Interviewer: A methionine in a loop of the target, methionyl-tRNA formyltransferase from Liberibacter africanus, lies against three side chains of a 78-residue minibinder.

The target sequence is: MEMAIAEKIAKDETRVDFFQSAENVHNHIRALSPFPGAWLEMMIGSKCERVKLLESQLVDGVGMPGEIIDKNFTIACSHGAVCIMRLQRAGGKALNIEDLILGSSIIVGCIVG

The binder starts as: METRLLTVYFRIENTMSHTKRVYEVPKESTIEDVYDEFGFKEGNRVTVDGKDYEIKSVRGTINKVVDAIFVLVIIKEL

Structure prediction before any mutation:
């Protein structure tokens, strides 16, 4: 039942878990985009913020699950990585990642999730 | 004897502060073997950079492409 499944998706169930394959993470993001939105917490500037992930792309990469491994907002998974293409800050408009990078520093090595 | 890398991140709960440590462990080590050897268990104490913390959670995975173990240890100041 698609409606019952959507109603049972709690906020903590829509949080992205990077301790899985990049394919599973990518599918999670796609399945929940744009509503209710897969989300994670990350530092933007000096503040920890909840961010929805709206679009991603499968890429090669290795690191700690949840680690930002390059300046293009590529996040390592248990196997492979996802590059975040679009996101939305709490209360904000959807942004392409290029717009976020211009306005904020993406900190390589940070663990998000 | 064959080994694989173990990378451990110690991250303070509710912050972005973290410390990375890298070890060599036997290639056959399971994640459970690592938890047992290093005492990575919720409620245990760990010393990081000369300061003691309580472990709040532990998660780990094996990345088969590079044959390495990654462990995230969430810690809290005492």
């Amino acid at each position: 039942m698609e409606m019952a499944i959507a109603e049972k998706i709690a906020k903590d169930e829509t949080r992205v878990d990077f301790f899985q394959s990049a394919e599973n993470v990518h599918n999670h993001i796609r399945a929940l985009s744009p509503f209710p939105g897969a989300w994670l917490e990350m530092m933007i500037g000096s503040k920890c913020e909840r961010v929805k992930l709206l679009e991603s792309q499968l890429v090669d990469g290795v690191g700690m699950p949840g680690e930002i491994i390059d300046k293009n907002f590529t996040i390592a998974c248990s196997h492979g990585a996802v590059c975040i293409m679009r996101l939305q800050r709490a209360g904000g408009k959807a942004l392409n990642i290029e717009d976020l990078i211009l306005g904020s520093s993406i900190i390589v090595g940070c663990i998000v999730g | 004897m064959e080994t694989r890398l173990l990378t451990v991140y110690f991250r303070i709960e509710n912050t972005m502060s973290h410390t990375k440590r890298v070890y060599e462990v036997p290639k056959e080590s399971t994640i459970e073997d690592v938890y047992d050897e290093f005492g990575f268990k919720e409620g245990n104490r760990v010393t990081v950079d000369g300061k003691d913390y309580e472990i709040k959670s532990v998660r780990g995975t094996i990345n088969k492409v590079v044959d390495a173990i990654f462990v995230l240890v969430i810690i809290k100041e005492l």

How does it sit?

Designer: That methionine is target Met64, met by binder Tyr9, Phe70 and Leu72. The binder's fourth strand runs past target Asp17, Phe19 and Ser78, while its first strand and a loop reach target Ile111 and Met43. All structures and binding changes here are model predictions rather than observations. Each mutant is compared with the working design, the best binder so far.

Interviewer: Take Phe70→Arg + Val71→Ile, in the binder's fifth strand. Phe70 rests on target Val62, Gly63 and Met64, while Val71 only grazes Met64.

Designer: The pair is computed to be strongly unfavorable, and the binder has no reliable placement. A charge probably suits that nonpolar patch poorly, though the isoleucine may contribute.

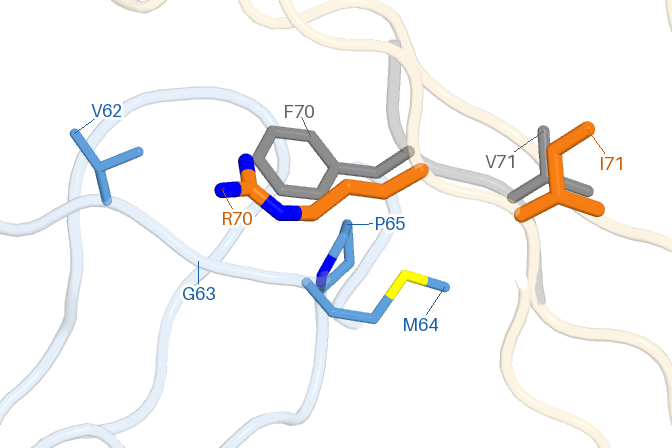
Phe70→Arg + Val71→Ile by target Val62, Gly63 and Met64, with old side chains gray, new ones orange and target residues blue. These views use one predicted model apiece and draw its polar contacts as dashes; the description keeps to bonds found in a majority of the models.

Interviewer: What about Gly60→Trp + Phe70→Trp? Gly60, in the fourth strand, brushes target Phe19, and Phe70 covers the Met64 loop.

Designer: This is computed to be unfavorable. Trp70 reaches the same three target residues, and Trp60 still hardly meets Phe19. The extra bulk finds no new partners, but the contacts don't explain the loss.

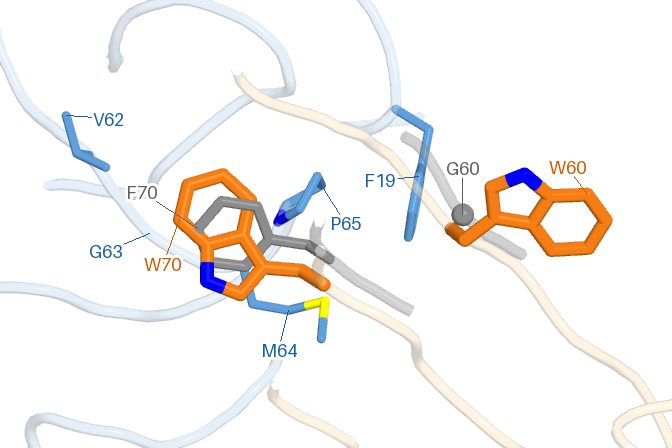
Gly60→Trp + Phe70→Trp near target Phe19, Val62 and Met64.

Interviewer: And Phe70→Leu + Leu72→Phe? Both original residues touch target Met64, and Leu72, also in the fifth strand, touches Phe19 as well.

Designer: The exchange is computed to be very unfavorable, leaving the binding geometry uncertain. Overall composition is unchanged, which suggests that it matters where the ring sits.

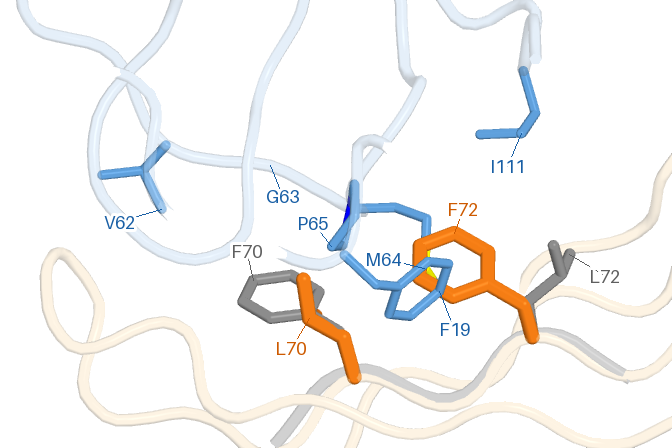
Phe70→Leu + Leu72→Phe, overlaid on the working design's pose, by target Phe19, Val62 and Met64.

Interviewer: Suppose it is Phe70→Leu + Val71→Leu, replacing the ring on the target's Met64 loop and its lightly touching neighbor.

Designer: That is computed to be unfavorable. Leu70 keeps target Met64 but loses Val62 and Gly63, and Leu71 remains marginal. Binder Tyr9 loses its hydrogen bond to target Glu67, and binder Thr61 its packing on target Ser78. Leucine seems too small to span the loop.

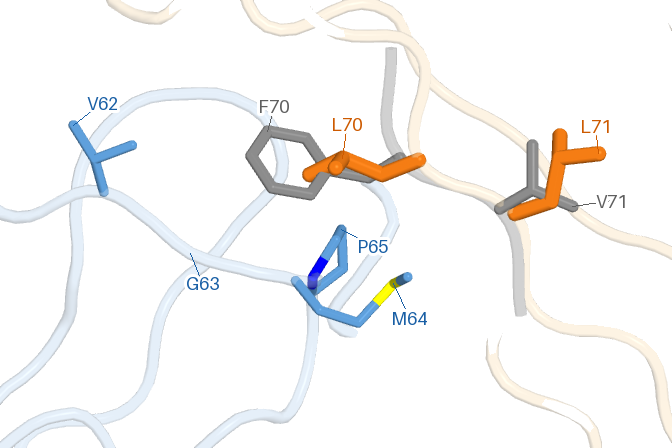
Phe70→Leu + Val71→Leu beside target Val62, Gly63 and Met64.

Interviewer: How does Met16→Ala + Phe70→Glu fare? Met16, in a binder loop, lies against target Met43 and Cys110, and Phe70 against the Met64 loop.

Designer: It is computed to be highly unfavorable, with no dependable pose. Shortening one nonpolar side chain and charging another plausibly weakens two patches at once.

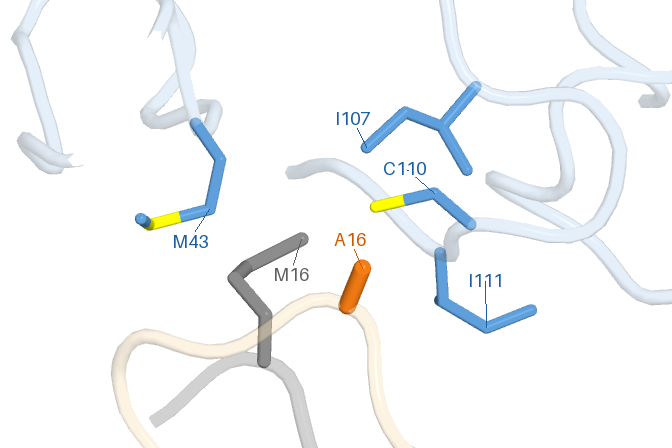
Met16→Ala near target Met43, Cys110 and Ile111.

Interviewer: Met16→Asp + Phe70→Leu alters those same contacts, with target Met43 and Cys110 and with the Met64 loop.

Designer: The combination is computed to be strongly unfavorable, and the model cannot settle on a pose. Leu70 still allowed one when paired with Leu71, so I suspect the aspartate, which is costly to strip of water against nonpolar neighbors.

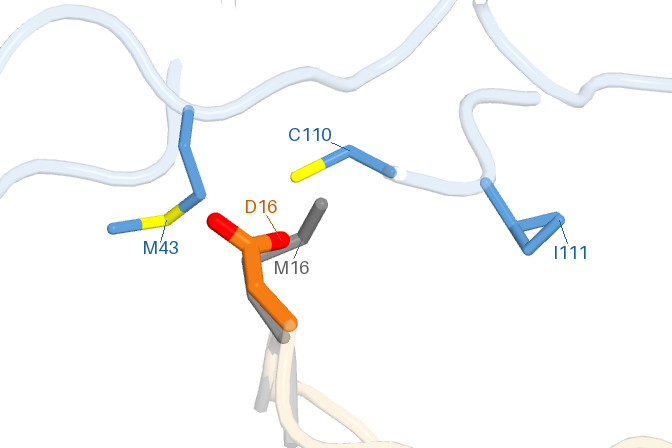
Met16→Asp, overlaid on the working design's pose, by target Met43, Cys110 and Ile111.

Interviewer: Consider Arg59→Met + Lys64→Tyr. Arg59, in the fourth strand, forms a salt bridge with target Asp17 and leans on Phe19. The binder's Lys64, in a loop, skims target His79.

Designer: The result is computed to be unfavorable. Met59 retains Phe19 but cannot pair with Asp17, and Tyr64 has no stable target contact. The missing salt bridge is the likeliest cause.

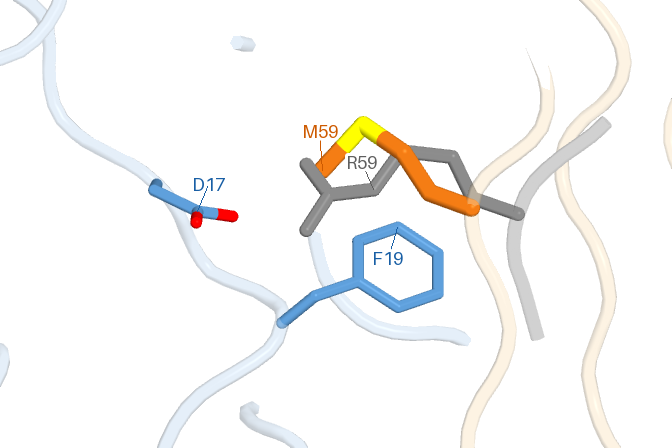
Arg59→Met beside target Asp17 and Phe19.

Interviewer: What of Met16→Phe + Leu72→Val? Met16 contacts target Met43 and Cys110, and Leu72 contacts target Phe19 and Met64.

Designer: Together they are computed to be unfavorable, with no trustworthy pose to inspect. Valine may fall short of leucine's partners, but this mutant can't separate the two substitutions.

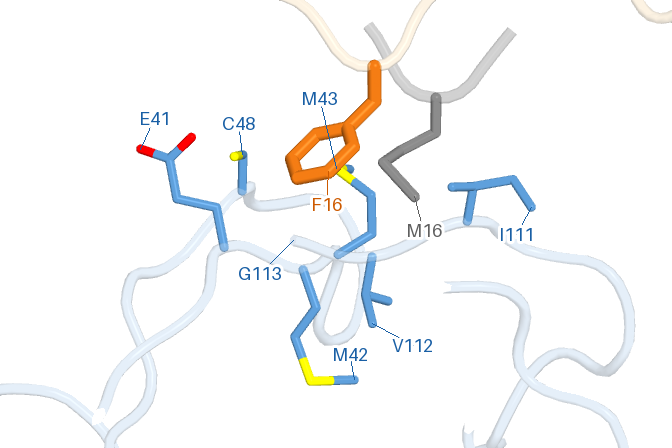
Met16→Phe near target Glu41, Met42, Met43 and Cys48.

Interviewer: And Met16→Phe + Gly60→Ala? Again Met16 starts on target Met43 and Cys110, while Gly60 just reaches target Phe19.

Designer: This mutant is computed to be favorable and becomes the working design. Phe16 keeps both partners and adds target Glu41, Met42 and Cys48, so the ring seems to fill that patch more fully. Ala60 stays marginal, though alanine suits a strand better than glycine and may help. The previous loss now looks more attributable to Val72.

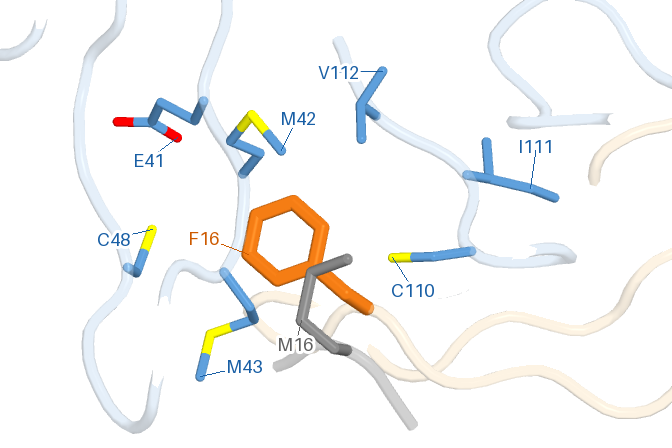
Met16→Phe among target Glu41, Met42, Met43, Cys48 and Cys110.

Interviewer: Take His18→Pro + Asp67→Asn. His18, in the loop with Phe16, rests on target Ile111. The binder's Asp67, in the fifth strand, has no lasting target contact.

Designer: These are computed to be favorable, and both are carried forward. Pro18 stays on Ile111, Asn67 still has no steady partner, and binder Phe16 gains a backbone-to-backbone hydrogen bond with Ile111. Proline may hold the loop in a shape suited to that bond, although removing the charge at 67 could also matter.

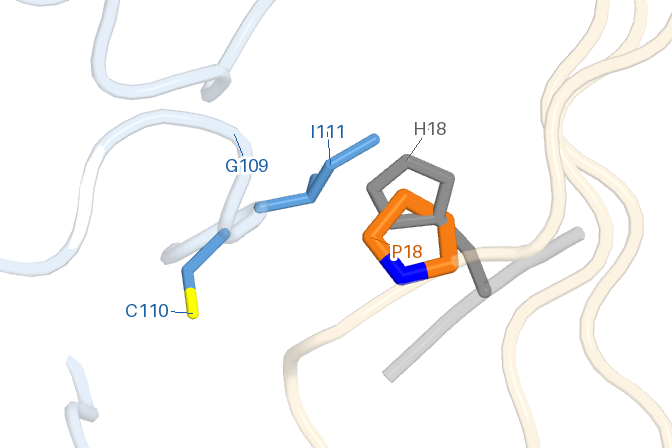
His18→Pro beside target Gly109, Cys110 and Ile111.

Interviewer: What happens with Ala60→Lys + Leu72→Phe? Ala60 grazes target Phe19, and Leu72 now sits against target Phe19, Met64 and Ile111.

Designer: That is computed to be markedly unfavorable. Both positions keep their contacts, but binder Asn63 loses its hydrogen bond to the backbone of target Ser78. Both mutants carrying Phe72 fare badly, so the ring may crowd its neighbors, though the contacts alone don't account for so large a loss.

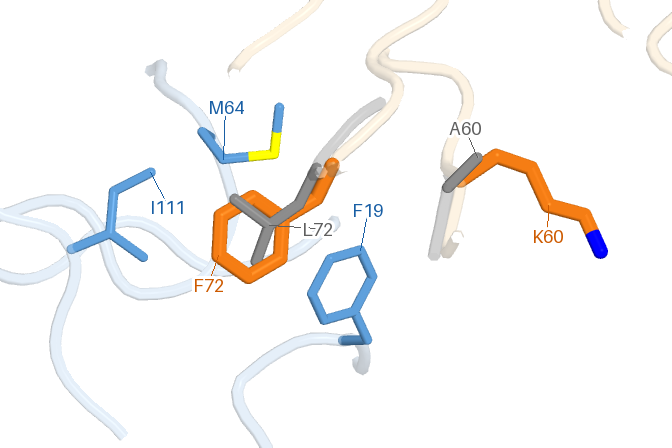
Ala60→Lys + Leu72→Phe near target Phe19, Met64 and Ile111.

Interviewer: And Arg59→Ser + Val66→Met? Arg59 engages target Asp17 and Phe19, while Val66, in a binder loop, lies on target Val62.

Designer: The change is computed to be strongly unfavorable. Ser59 still touches Phe19 and Met66 still touches Val62, but the salt bridge goes. So do binder Thr61's packing and Asn63's hydrogen bond at target Ser78. Arginine may help position that whole strand.

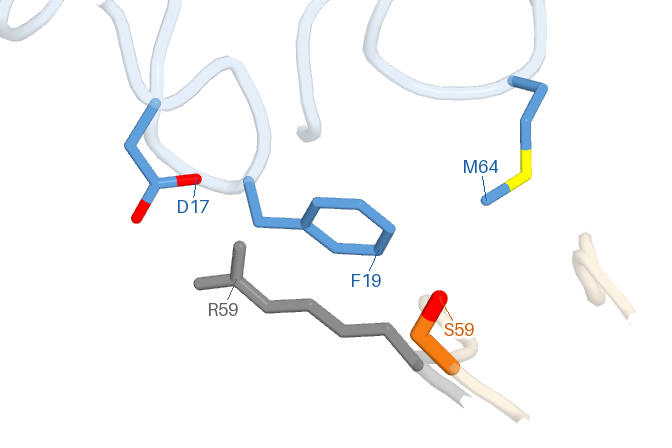
Arg59→Ser by target Asp17, Phe19 and Met64.

Interviewer: How about Phe70→Tyr + Leu72→Met? Phe70 spans target Val62 to Met64, and Leu72 meets target Phe19, Met64 and Ile111.

Designer: Although conservative, the pair is computed to be unfavorable. Met72 keeps all three partners, but Tyr70 loses Val62, and binder Arg11 trades its hydrogen bond to the target's Ile111 backbone for simple packing. An added hydroxyl or a more flexible chain may disturb a close fit.

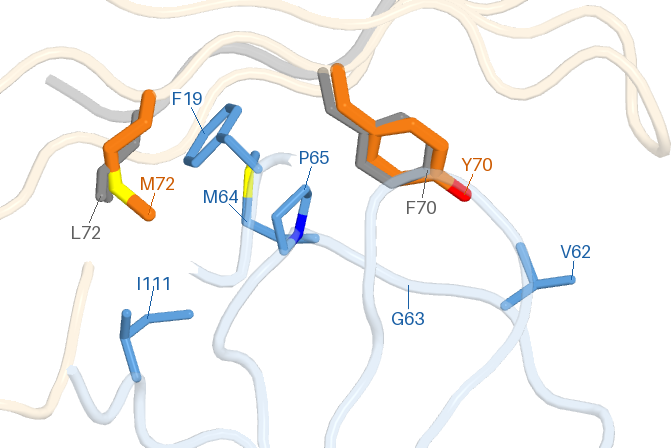
Phe70→Tyr + Leu72→Met against target Phe19, Val62, Met64 and Ile111.

Interviewer: Consider Asn63→His + Phe70→Ala. Asn63, in the fourth strand, bonds to the target's Ser78 backbone, and Phe70 covers the Met64 loop.

Designer: This is computed to be very unfavorable. His63 instead meets target Val62 and hydrogen-bonds to the Gly63 backbone, while Ala70 scarcely reaches Met64. Binder Thr61 loses both its packing and its bond with Ser78, and binder Tyr9 its packing on target Glu67. The new bond probably cannot replace the missing ring.

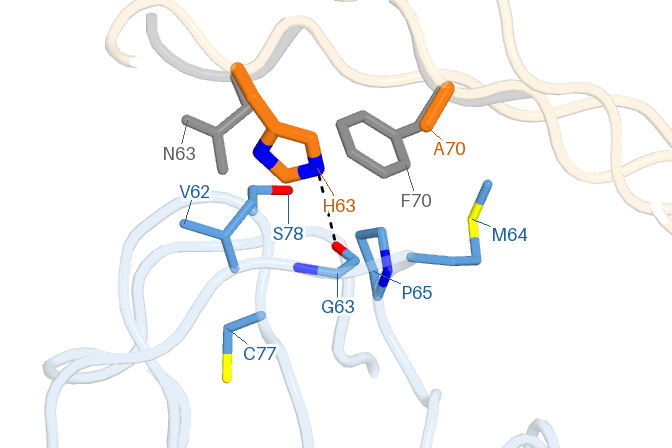
Asn63→His + Phe70→Ala near target Val62, Gly63, Met64 and Ser78.

Interviewer: What does Arg59→Val + Val65→Ser do? Arg59 pairs with target Asp17 and touches Phe19. Val65, in a binder loop, has no consistent partner.

Designer: It is computed to be unfavorable. Val59 keeps only Phe19, Ser65 brushes target His79, and binder Thr61 lets go of target Ser78. Three different replacements now retain Phe19 without Asp17, all in unfavorable mutants, which points to the charge pair.

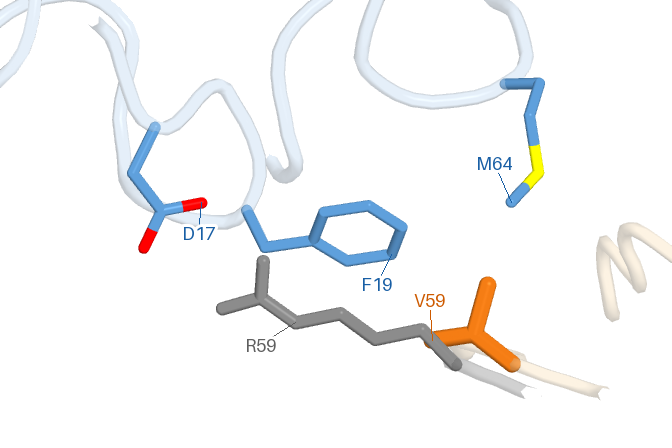
Arg59→Val beside target Asp17, Phe19 and Met64.

Interviewer: And Asn14→His + Ala60→Asn? Asn14, in a binder loop, makes no steady target contact, and Ala60 only skims target Phe19.

Designer: The effect is computed to be about neutral, so the working design stands. Neither new residue engages the target any further. Binder Asn63 loses its bond to target Ser78, which suggests that bond is dispensable.

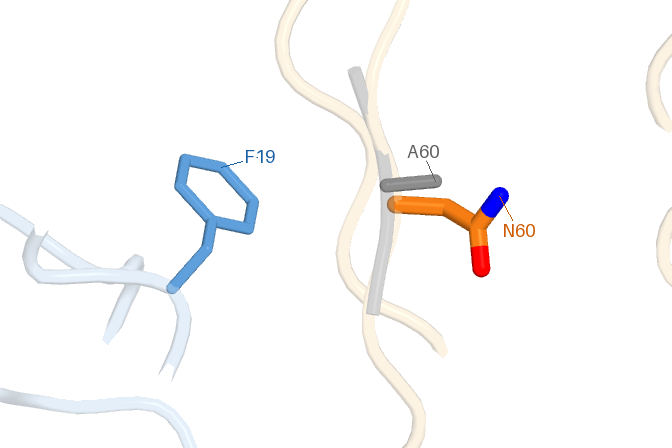
Ala60→Asn near target Phe19.

Interviewer: Take Pro18→Phe + Glu28→Asp. Pro18 lies on target Ile111, while the binder's Glu28 is in a loop with no stable target contact.

Designer: The mutant is computed to be strongly unfavorable. Phe18 hardly reaches Ile111, and Asp28 has no steady partner. Binder Arg11 and Phe16 both lose their hydrogen bonds to the Ile111 backbone, and binder Tyr9 its packing on target Glu67. That supports the idea that proline shapes this loop.

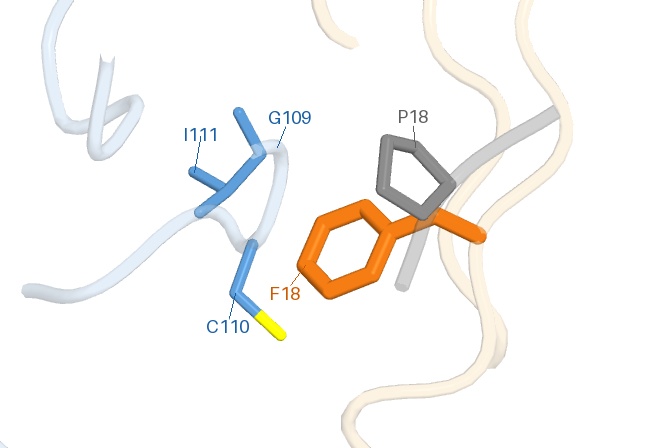
Pro18→Phe by target Gly109, Cys110 and Ile111.

Interviewer: What about Asn63→Ile + Val71→Tyr? Asn63 bonds to the target's Ser78 backbone, and Val71 grazes target Met64.

Designer: That is computed to be unfavorable. Ile63 only brushes target Val62, Gly63, Pro65, Cys77 and Ser78, and Tyr71 stays peripheral. Binder Thr61 stops packing on Ser78. Since Asn63's bond could go without penalty earlier, poorer packing is the likelier explanation.

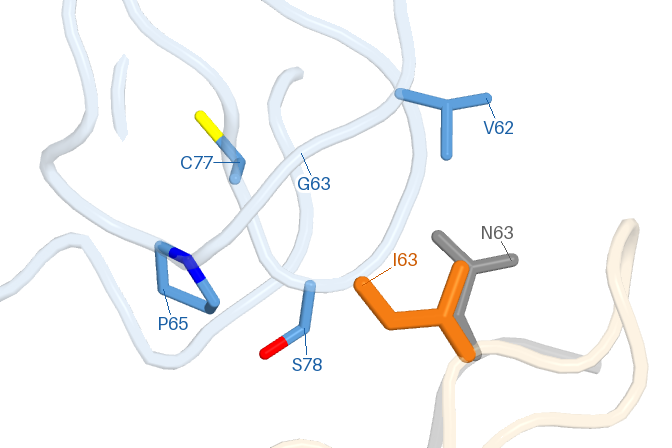
Asn63→Ile near target Val62, Pro65, Cys77 and Ser78.

Interviewer: And Tyr9→Trp + Thr61→Val? Tyr9, in the first strand, contacts target Met64, Glu67 and Ile111 and hydrogen-bonds to Glu67. Thr61, in the fourth, contacts target Pro65 and Ser78 and hydrogen-bonds to Ser78.

Designer: The pair is computed to be favorable and joins the working design. Trp9 keeps Met64 and Ile111, Val61 keeps Pro65 and Ser78, and binder Val65 now packs on target Val62. Both hydrogen bonds disappear, as does binder Asn63's. Better nonpolar packing presumably outweighs them, though neither substitution can be credited alone.

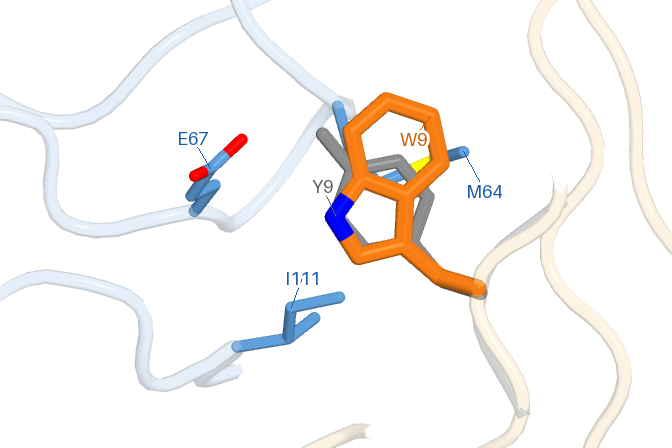
Tyr9→Trp beside target Met64, Glu67 and Ile111.

Interviewer: Which design comes out best overall?

Designer: The one carrying Tyr9→Trp + Met16→Phe + His18→Pro + Gly60→Ala + Thr61→Val + Asp67→Asn. It is computed to be far more favorable than the start, with a confidently predicted interface.

Its sequence is: METRLLTVWFRIENTFSPTKRVYEVPKESTIEDVYDEFGFKEGNRVTVDGKDYEIKSVRAVINKVVNAIFVLVIIKEL

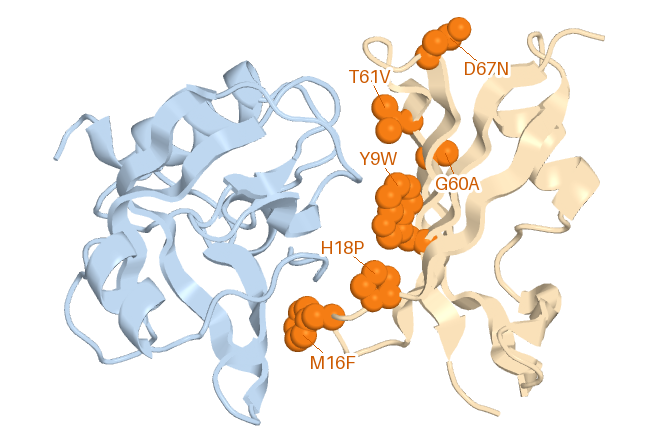
The whole final complex, with the target pale blue, the binder pale orange and side chains that differ from the start as orange spheres.

Interviewer: So what does this target want from a binder?

Designer: The predictions favor close nonpolar packing around target Met64, with phenylalanine at binder position 70, leucine at 72 and a large aromatic ring at 9. They favor phenylalanine at 16 against the target's Met43 and Cys110 patch, proline at 18 against target Ile111, and valines at 61, 65 and 66 against target Pro65, Ser78 and Val62.

The polar contacts that appear worth keeping are binder Arg59's salt bridge to target Asp17 and the hydrogen bonds from binder Arg11 and Phe16 to the target's Ile111 backbone. Bonds to target Glu67 and Ser78 look expendable.

Every substitution came paired, so individual preferences are inferences. Still, the predictions argue against charged or very small residues at binder positions 16 and 70, rings at 18 or 72, and giving up Arg59. Even close substitutes for Phe70 and Leu72 appear only in unfavorable mutants.